# Nanobody designs against a HicA family toxin

The target was a bacterial addiction module toxin of the HicA family.

Target sequence: MPRLPRITGDEALRALRKAGWREVRRRGSHVMLHHESRPGRVVVPVHAGTILKPKTLLSILDQAGIDTDQFRGLL

Starting nanobody, numbered sequentially along the chain: EVQLVESGGGLVQPGGSLRLSCAASGFYIGYFRMSWVRQAPGKGLEWIGRIGLLGNTNYNPSLKSLVTISRDNSKNTLYLQMNSLRAEDTATYYCARAAGYNNPGSLGTLQYWGQGTTVTVSS

Predicted complex (target, then binder):
């Protein structure tokens, strides 16, 4: 099984902003993103210095509708 | 090298069932959205459905009652279960690796395709 990127929530937020997602709400450690031309939302947990768990990263990518190759290109 | 190889097609009677397989190599299917698409003789491409990174599925509403998409990540294999087949389900069936935005019914972001497997539904 190939490795996923080891990144923090903040790094994920930065990558998603490059893809046109913007923050519309925060609730505790969770940042909710919206995209003007795409349906749905993306929720990213942000804990200072903490690497996202693999399943959490896959959930973020699935919500954003992008694959791992596209995501690596945004990092 | 990315490769997708479909299998399991053949002749089936109306009302029958069939399970198609798509063996993937050159990438791990658990990290990509995967789709099934079909093309009836003389017709355009018709999107069947998609399975996402968490195993979540989306289907063409007109086919939803007839099909189930699943996968086995340990075998790097995608499946299409078809039930209650009719003559109009005669087609070549393709698996494809999606790229870009997850938009149901969209064919425009499918980058890699298999050669297809033919299903004929006939008496």
């Amino acid at each position: 099984m190939p490795r996923l990127p080891r990144i923090t929530g903040d790094e994920a937020l930065r990558a998603l902003r490059k893809a046109g997602w913007r923050e519309v709400r925060r609730r505790g450690s969770h940042v909710m993103l919206h995209h003007e031309s795409r349906p749905g939302r993306v929720v990213v947990p942000v804990h200072a210095g903490t690497i996202l768990k693999p399943k959490t990263l896959l959930s973020i990518l699935d919500q954003a509708g992008i694959d791992t190759d596209q995501f690596r290109g945004l990092l | 090298e990315v490769q997708l190889v479909e299998s399991g097609g053949g002749l089936v009677q109306p009302g029958g069932s069939l399970r198609l397989s798509c063996a993937a190599s050159g990438f791990y299917i658990g990290y990509f959205r995967m789709s099934w698409v079909r093309q009836a003789p003389g017709k355009g491409l018709e999107w069947i459905g998609r399975i996402g990174l968490l195993g979540n599925t989306n289907y063409n509403p007109s086919l939803k009652s007839l099909v189930t998409i699943s996968r086995d990540n340990s075998k790097n294999t995608l499946y299409l279960q078809m039930n209650s087949l009719r003559a109009e389900d005669t087609a070549t069936y393709y698996c494809a690796r999606a790229a870009g935005y997850n938009n149901p019914g969209s064919l425009g972001t499918l980058q890699y395709w298999g050669q297809g497997t033919t299903v004929t539904v006939s008496s």

All structures and binding outcomes described here were computed by prediction, and none was measured.

## Design 1: Y31S+F32R+Y101D

According to the prediction, the Y31S+F32R+Y101D variant bound the target worse than the starting design. It traded three aromatic side chains, two in CDR1 and one in CDR3, for polar or charged ones, possibly losing packing surface. Neither nanobody could be placed reliably on the target, so no contacts explained the result.

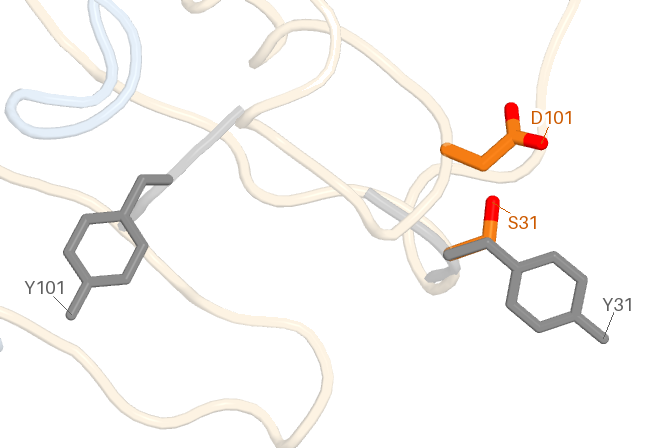
Y31S and Y101D, with the old binder laid onto the new pose, old side chains gray and new ones orange; target residues, blue elsewhere, are too distant to draw. These views use one predicted model apiece and draw its polar contacts as dashes; the description keeps to bonds found in a majority of the models.

## Design 2: L53Y

In the L53Y variant, the modelled interaction was weaker than at the start. A large ring replaced a compact aliphatic side chain in CDR2, but without a settled pose, poor fit was only a possible cause.

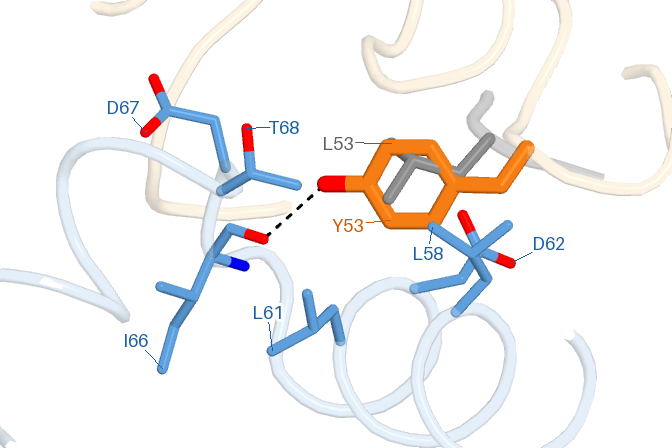
L53Y with target Leu58, Leu61, Asp62 and Ile66 to Thr68.

## Design 3: F32Y+L53Y+N102S

In the F32Y+L53Y+N102S variant, predicted recognition was about the same as in the starting design, which was retained. The pose remained uncertain. Since L53Y alone had done harm, the added hydroxyl at binder position 32, the shorter side chain at 102, or both apparently compensated.

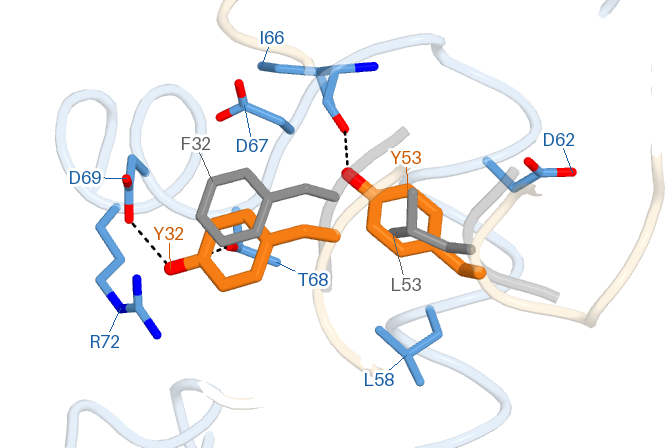
L53Y and F32Y with target residues including Leu58, Asp62, Asp67 and Asp69.

## Design 4: Y31M

When the binder carried Y31M, its predicted affinity fell below that of the start. Methionine kept some hydrophobic bulk in CDR1 but lacked tyrosine's rigid ring and hydroxyl. Either might have mattered, though no dependable pose showed which.

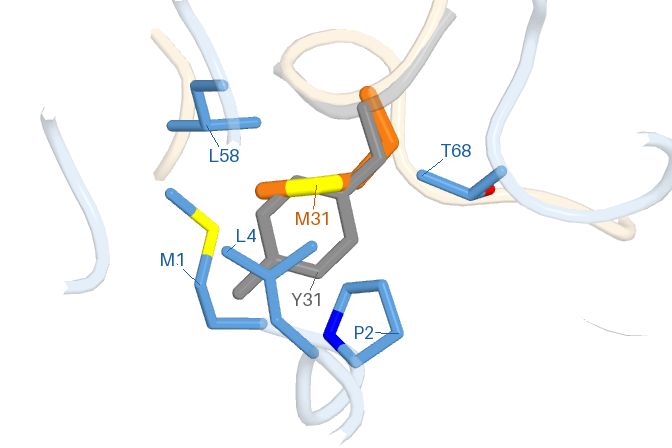
Y31M with target Met1, Pro2, Leu4, Leu58 and Thr68.

## Design 5: Y31D+F32K+N56Q

The Y31D+F32K+N56Q change hurt predicted binding relative to the start. Two neighbouring CDR1 rings became charged groups, and a CDR2 amide grew by one carbon. The complex stayed unresolved, and the three effects could not be separated.

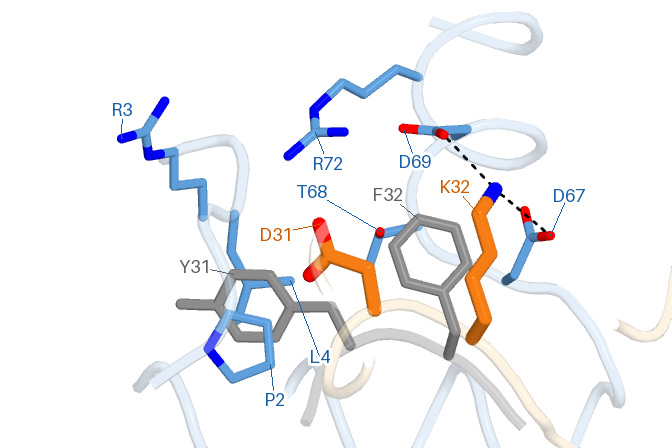
Y31D and F32K with target residues including Pro2, Arg3, Asp67 and Asp69.

## Design 6: L53R

The L53R variant was predicted to bind worse than the starting design. Arginine put a charge, costly to bury, in place of a hydrophobic CDR2 side chain. There were no trustworthy contacts against which to check that explanation.

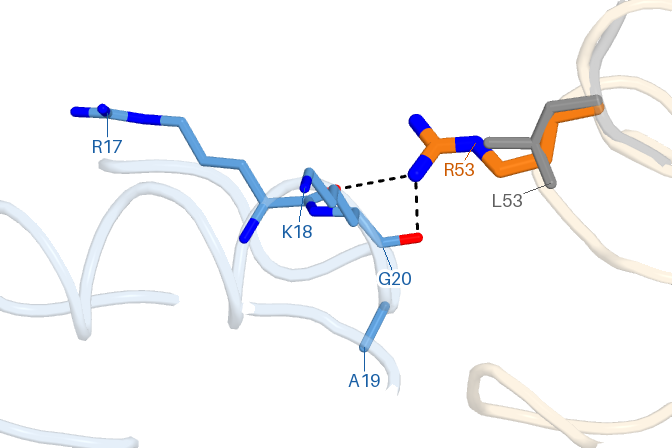
L53R with target Arg17 to Gly20, the old binder laid onto the new pose.

## Design 7: Y31F+G100S

In the Y31F+G100S variant, the computed interaction was weakened relative to the start. Binder position 31 kept its ring but lost its hydroxyl, while CDR3 lost a flexible glycine. With the placement still in doubt, either loss could have been responsible.

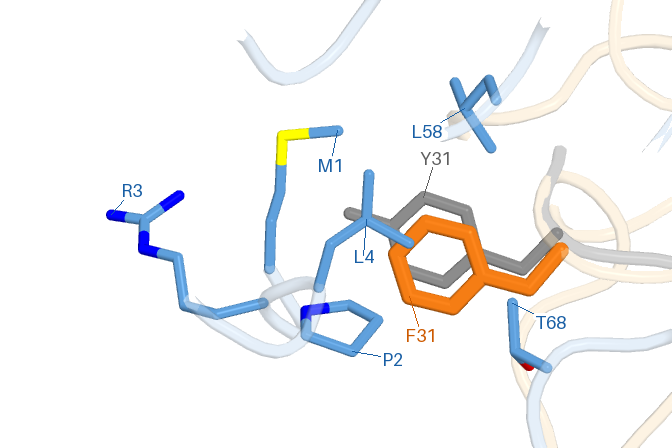
Y31F with target Met1 to Leu4, Leu58 and Thr68.

## Design 8: Y31T

In the Y31T variant, predicted recognition was poorer than at the start, again without a clear pose. Threonine offered a hydroxyl on a short, branched side chain. Together with Y31M, this suggested that neither a hydroxyl nor hydrophobic bulk alone could stand in for binder Tyr31.

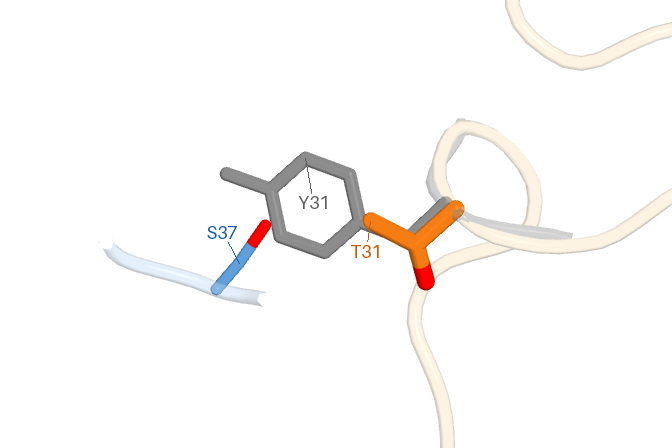
Y31T with target Ser37, the old binder laid onto the new pose.

## Design 9: Y31S+Y101E

With Y31S+Y101E, the binder's expected affinity fell below the starting level. As in design 1, the tyrosines gave way to a serine and an acid, and sparing binder Phe32 did not prevent a decline. No reliable contacts showed why.

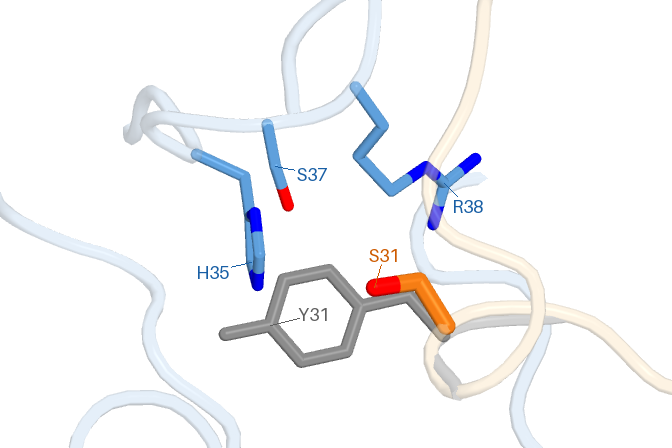
Y31S with target His35, Ser37 and Arg38, the old binder laid onto the new pose.

## Design 10: F32P+G100A

The F32P+G100A change hurt modelled binding compared with the start. Proline removed a ring and a backbone NH from CDR1, and alanine narrowed the conformations open to CDR3. Altered loop shapes were a plausible cause, but the pose was too uncertain to tell.

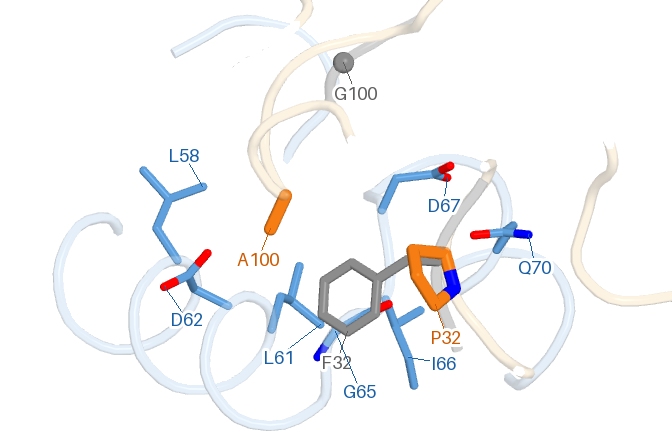
G100A and F32P with target residues including Asp62, Gly65 and Asp67, the old binder laid onto the new pose.

## Design 11: N56D+G100D+Y101R

According to the prediction, the N56D+G100D+Y101R variant bound worse than the start. It introduced three charges across CDR2 and CDR3 at the expense of an amide, a glycine and a ring. No convincing binding mode emerged to single out a cause.

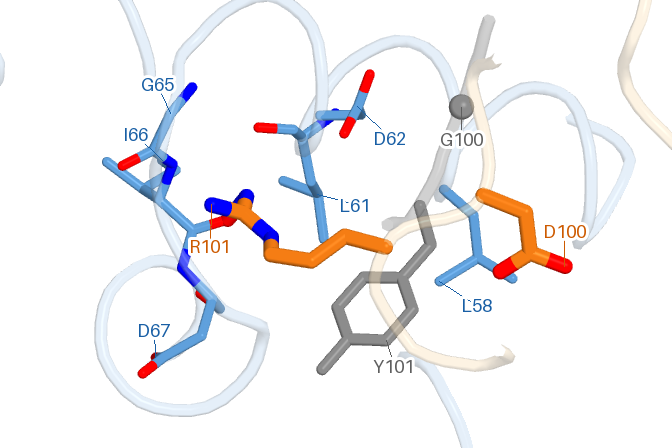
Y101R and G100D with target residues including Leu61, Asp62 and Asp67, the old binder laid onto the new pose.

## Design 12: L53V+A99M

In the L53V+A99M variant, the predicted interaction was weakened, leaving the start as the best design so far. One hydrophobic side chain shrank in CDR2 while another grew in CDR3, and the undetermined pose left their roles open.

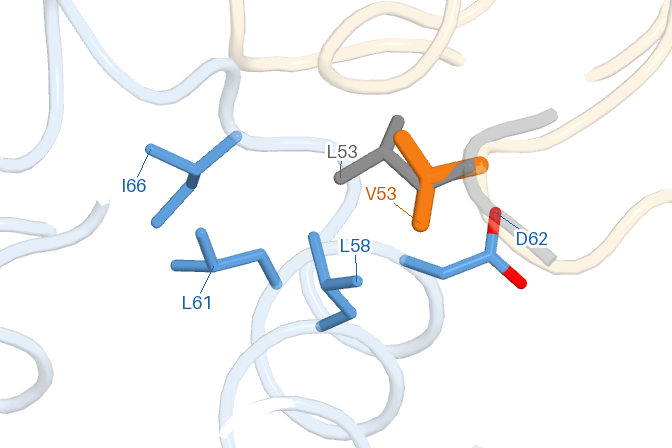
L53V with target Leu58, Leu61, Asp62 and Ile66.

## Design 13: N102S

In the N102S variant, predicted recognition was better than at the start, making it the best design so far. The nanobody now took a well-defined position, with Ser102 in CDR3 just brushing target Gly65. The shorter side chain may have let the loop approach the backbone of that glycine, although so light a contact did not fully explain the gain. The result also suggested that N102S had helped offset L53Y in design 3.

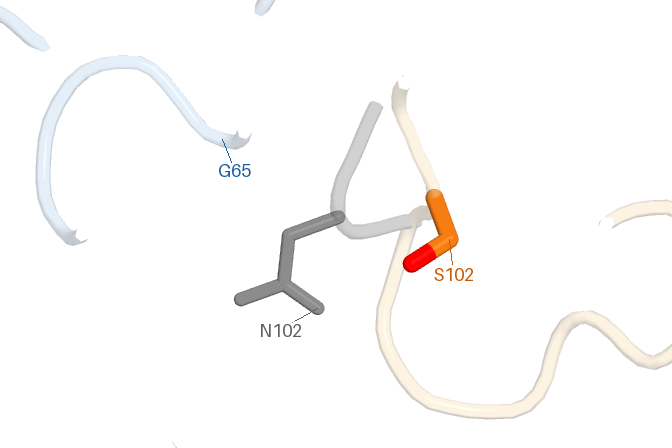
N102S with target Gly65.

## Design 14: N103R+S106D

When N103R+S106D was added to the N102S design, predicted affinity rose, and both CDR3 edits were carried forward. Binder Asn103 had grazed target Pro39, and the longer Arg103 lightly touched both Ser37 and Pro39 in that target loop. Binder position 106 made no persistent contact as either serine or aspartate. These contacts explained little, and an effect on the shape of CDR3 was possible.

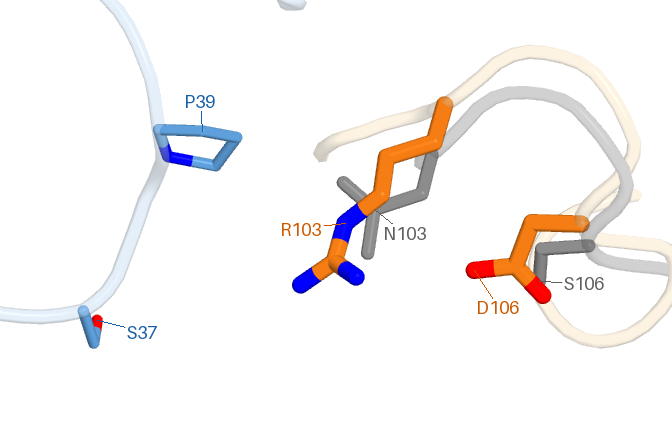
N103R and S106D with target Ser37 and Pro39.

## Design 15: Y28F+R33K+G100Y

The Y28F+R33K+G100Y change greatly hurt predicted binding relative to design 14, and the defined pose was lost. Binder Tyr28 had rested against target Met1 and Pro2. Binder Arg33 had formed a salt bridge with target Asp62, hydrogen-bonded to the backbone of Leu61, Asp62 and Ile66, and lain against Gly65. Binder Gly100 had skimmed target Gly65, Ile66, Asp67 and Gln70.

Lysine kept the charge but lacked arginine's broad array of hydrogen-bond donors, and tyrosine may have been too bulky where glycine had passed close to the target. No single edit could be blamed.

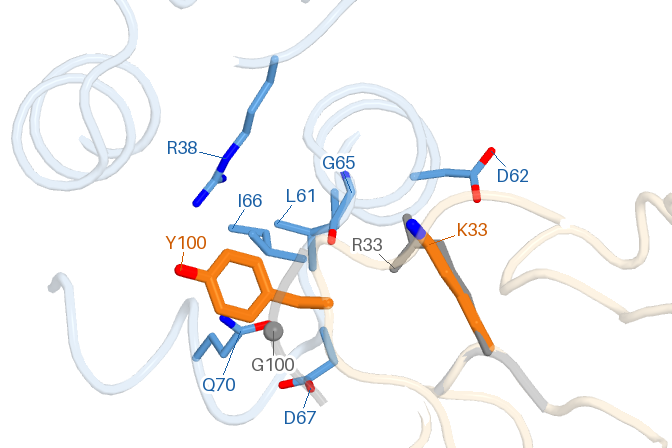
G100Y and R33K with target residues including Asp62, Gly65, Asp67 and Gln70, the variant laid onto the earlier design's pose.

## Design 16: L53G

The L53G variant was predicted to bind far worse than design 14. Binder Leu53 had packed against Leu61 and Asp62 on a target helix, whereas the glycine variant could not be placed with confidence. Removing the side chain probably left that surface uncovered and may also have loosened CDR2.

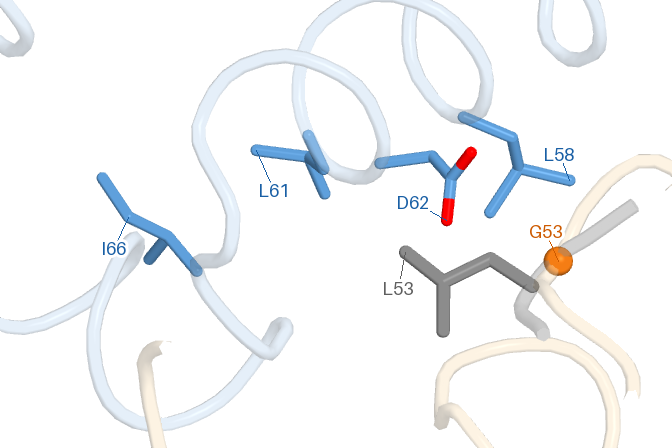
L53G with target Leu58, Leu61, Asp62 and Ile66.

## Design 17: L54H

In the L54H variant, the modelled interaction was much weaker than in design 14. Binder Leu54 had covered target Leu58 and Ser59 on the same helix, and with histidine no reliable pose remained. A flat, polar ring was presumably a poorer partner for the target's leucine than another aliphatic side chain.

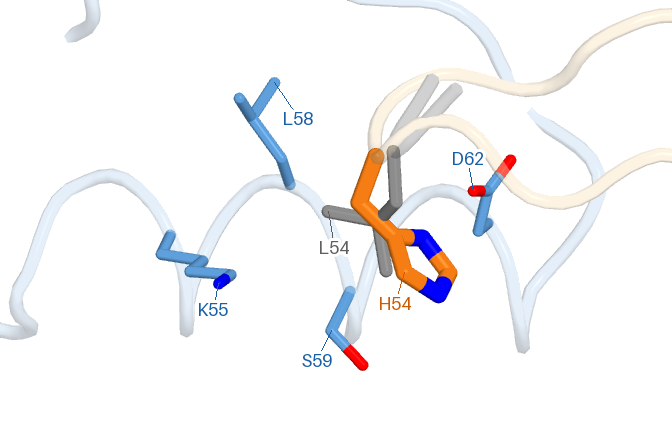
L54H with target Lys55, Leu58, Ser59 and Asp62.

## Design 18: Y28F+R33F+A99S

In the Y28F+R33F+A99S variant, predicted recognition was far better than in design 14, and all three edits were kept. Binder Phe28 lay against target Met1 and Pro2 as tyrosine had, and binder Ser99, like alanine, only grazed target Asp67. Binder Phe33 gave up arginine's salt bridge and hydrogen bonds, packing instead against target Asp62, Gly65 and Ile66.

Hydrogen bonds also appeared at unedited positions. The backbones of binder Tyr31 and Gly100 paired with those of target Thr68 and Asp67, respectively, and the backbone of binder Leu53 bonded to target Asp62. The ring at position 33 may have let all three loops seat more closely while avoiding the cost of stripping water from arginine, but no variant isolated that edit.

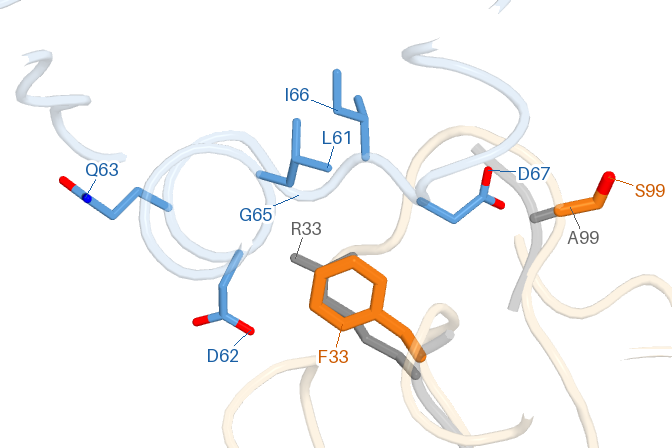
R33F and A99S with target residues including Asp62, Gly65, Ile66 and Asp67.

## Design 19: L53Y

When L53Y was made in design 18, predicted affinity fell sharply, and the edit was dropped. Binder Tyr53 kept leucine's packing against target Leu58, Leu61 and Asp62 and its backbone bond to Asp62, and added hydrogen bonds to the backbone of target Ile66 and Asp67. However, binder Tyr31 lost its backbone pairing with target Thr68, and binder Phe33 lost its packing against target Ile66. The larger ring seemed to make its new bonds at the expense of CDR1, consistent with the decline in design 2.

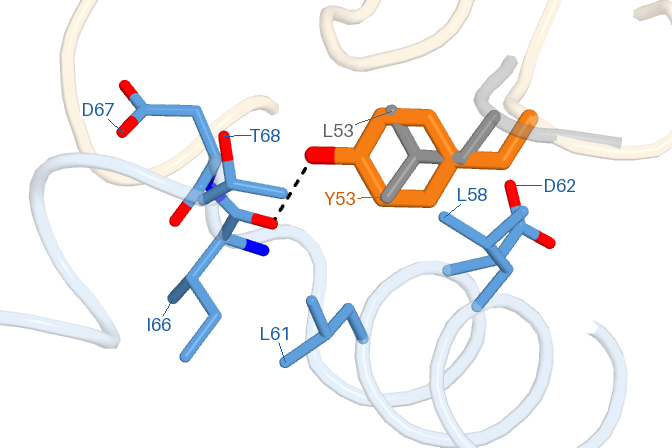
L53Y with target Leu58, Leu61, Asp62, Ile66, Asp67 and Thr68.

## The final design: Y28F+R33F+A99S+N102S+N103R+S106D

Design 18 was the best overall, with a confidently modelled interface and far better predicted binding than the start.

Final sequence: EVQLVESGGGLVQPGGSLRLSCAASGFFIGYFFMSWVRQAPGKGLEWIGRIGLLGNTNYNPSLKSLVTISRDNSKNTLYLQMNSLRAEDTATYYCARASGYSRPGDLGTLQYWGQGTTVTVSS

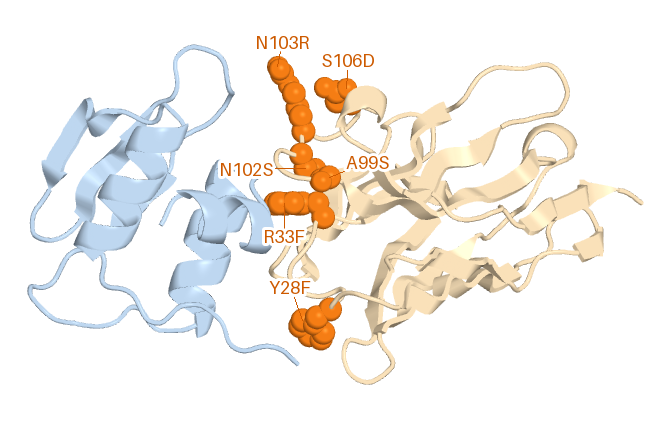
The whole final complex, with the target pale blue, the binder pale orange and side chains that differ from the start as orange spheres.

## What the predictions favored for this target

The predictions favored aliphatic packing on the target helix from Leu58 to Asp62, with aromatic packing and backbone hydrogen bonds along Gly65 to Gln70. In CDR2, Leu53 and Leu54 covered the helix, and Asn56 hydrogen-bonded to target Asp62. Leucine outranked glycine, arginine and tyrosine at binder position 53, and histidine at 54.

In CDR1, the favored side chains were aromatic. Phe28 covered the target's N-terminus. Tyr31 packed against target Pro2, Leu4, Leu58 and Thr68 and hydrogen-bonded to the Pro2 backbone, a dual role that may explain why methionine and threonine fell short. Binder Phe32 lay against target Asp67 and Asp69, and binder Phe33 against target Asp62, Gly65 and Ile66. Despite those acids, the best design had no modelled salt bridge to them.

In CDR3, the favored arrangement was a ring between two small residues. Gly100 and Ser102 paired with the backbone of target Asp67 and Gly65, while binder Tyr101 packed against target Arg38 and Gly65 and bonded through its backbone to Gln70.

The predictions argued against replacing binder Tyr31, Leu53 or Leu54. On the weaker evidence of combined edits, they also disfavored enlarging Gly100 or removing the rings at 32 and 101. Extra hydrogen bonds brought no predicted benefit when they came with the loss of neighbouring packing and backbone pairing.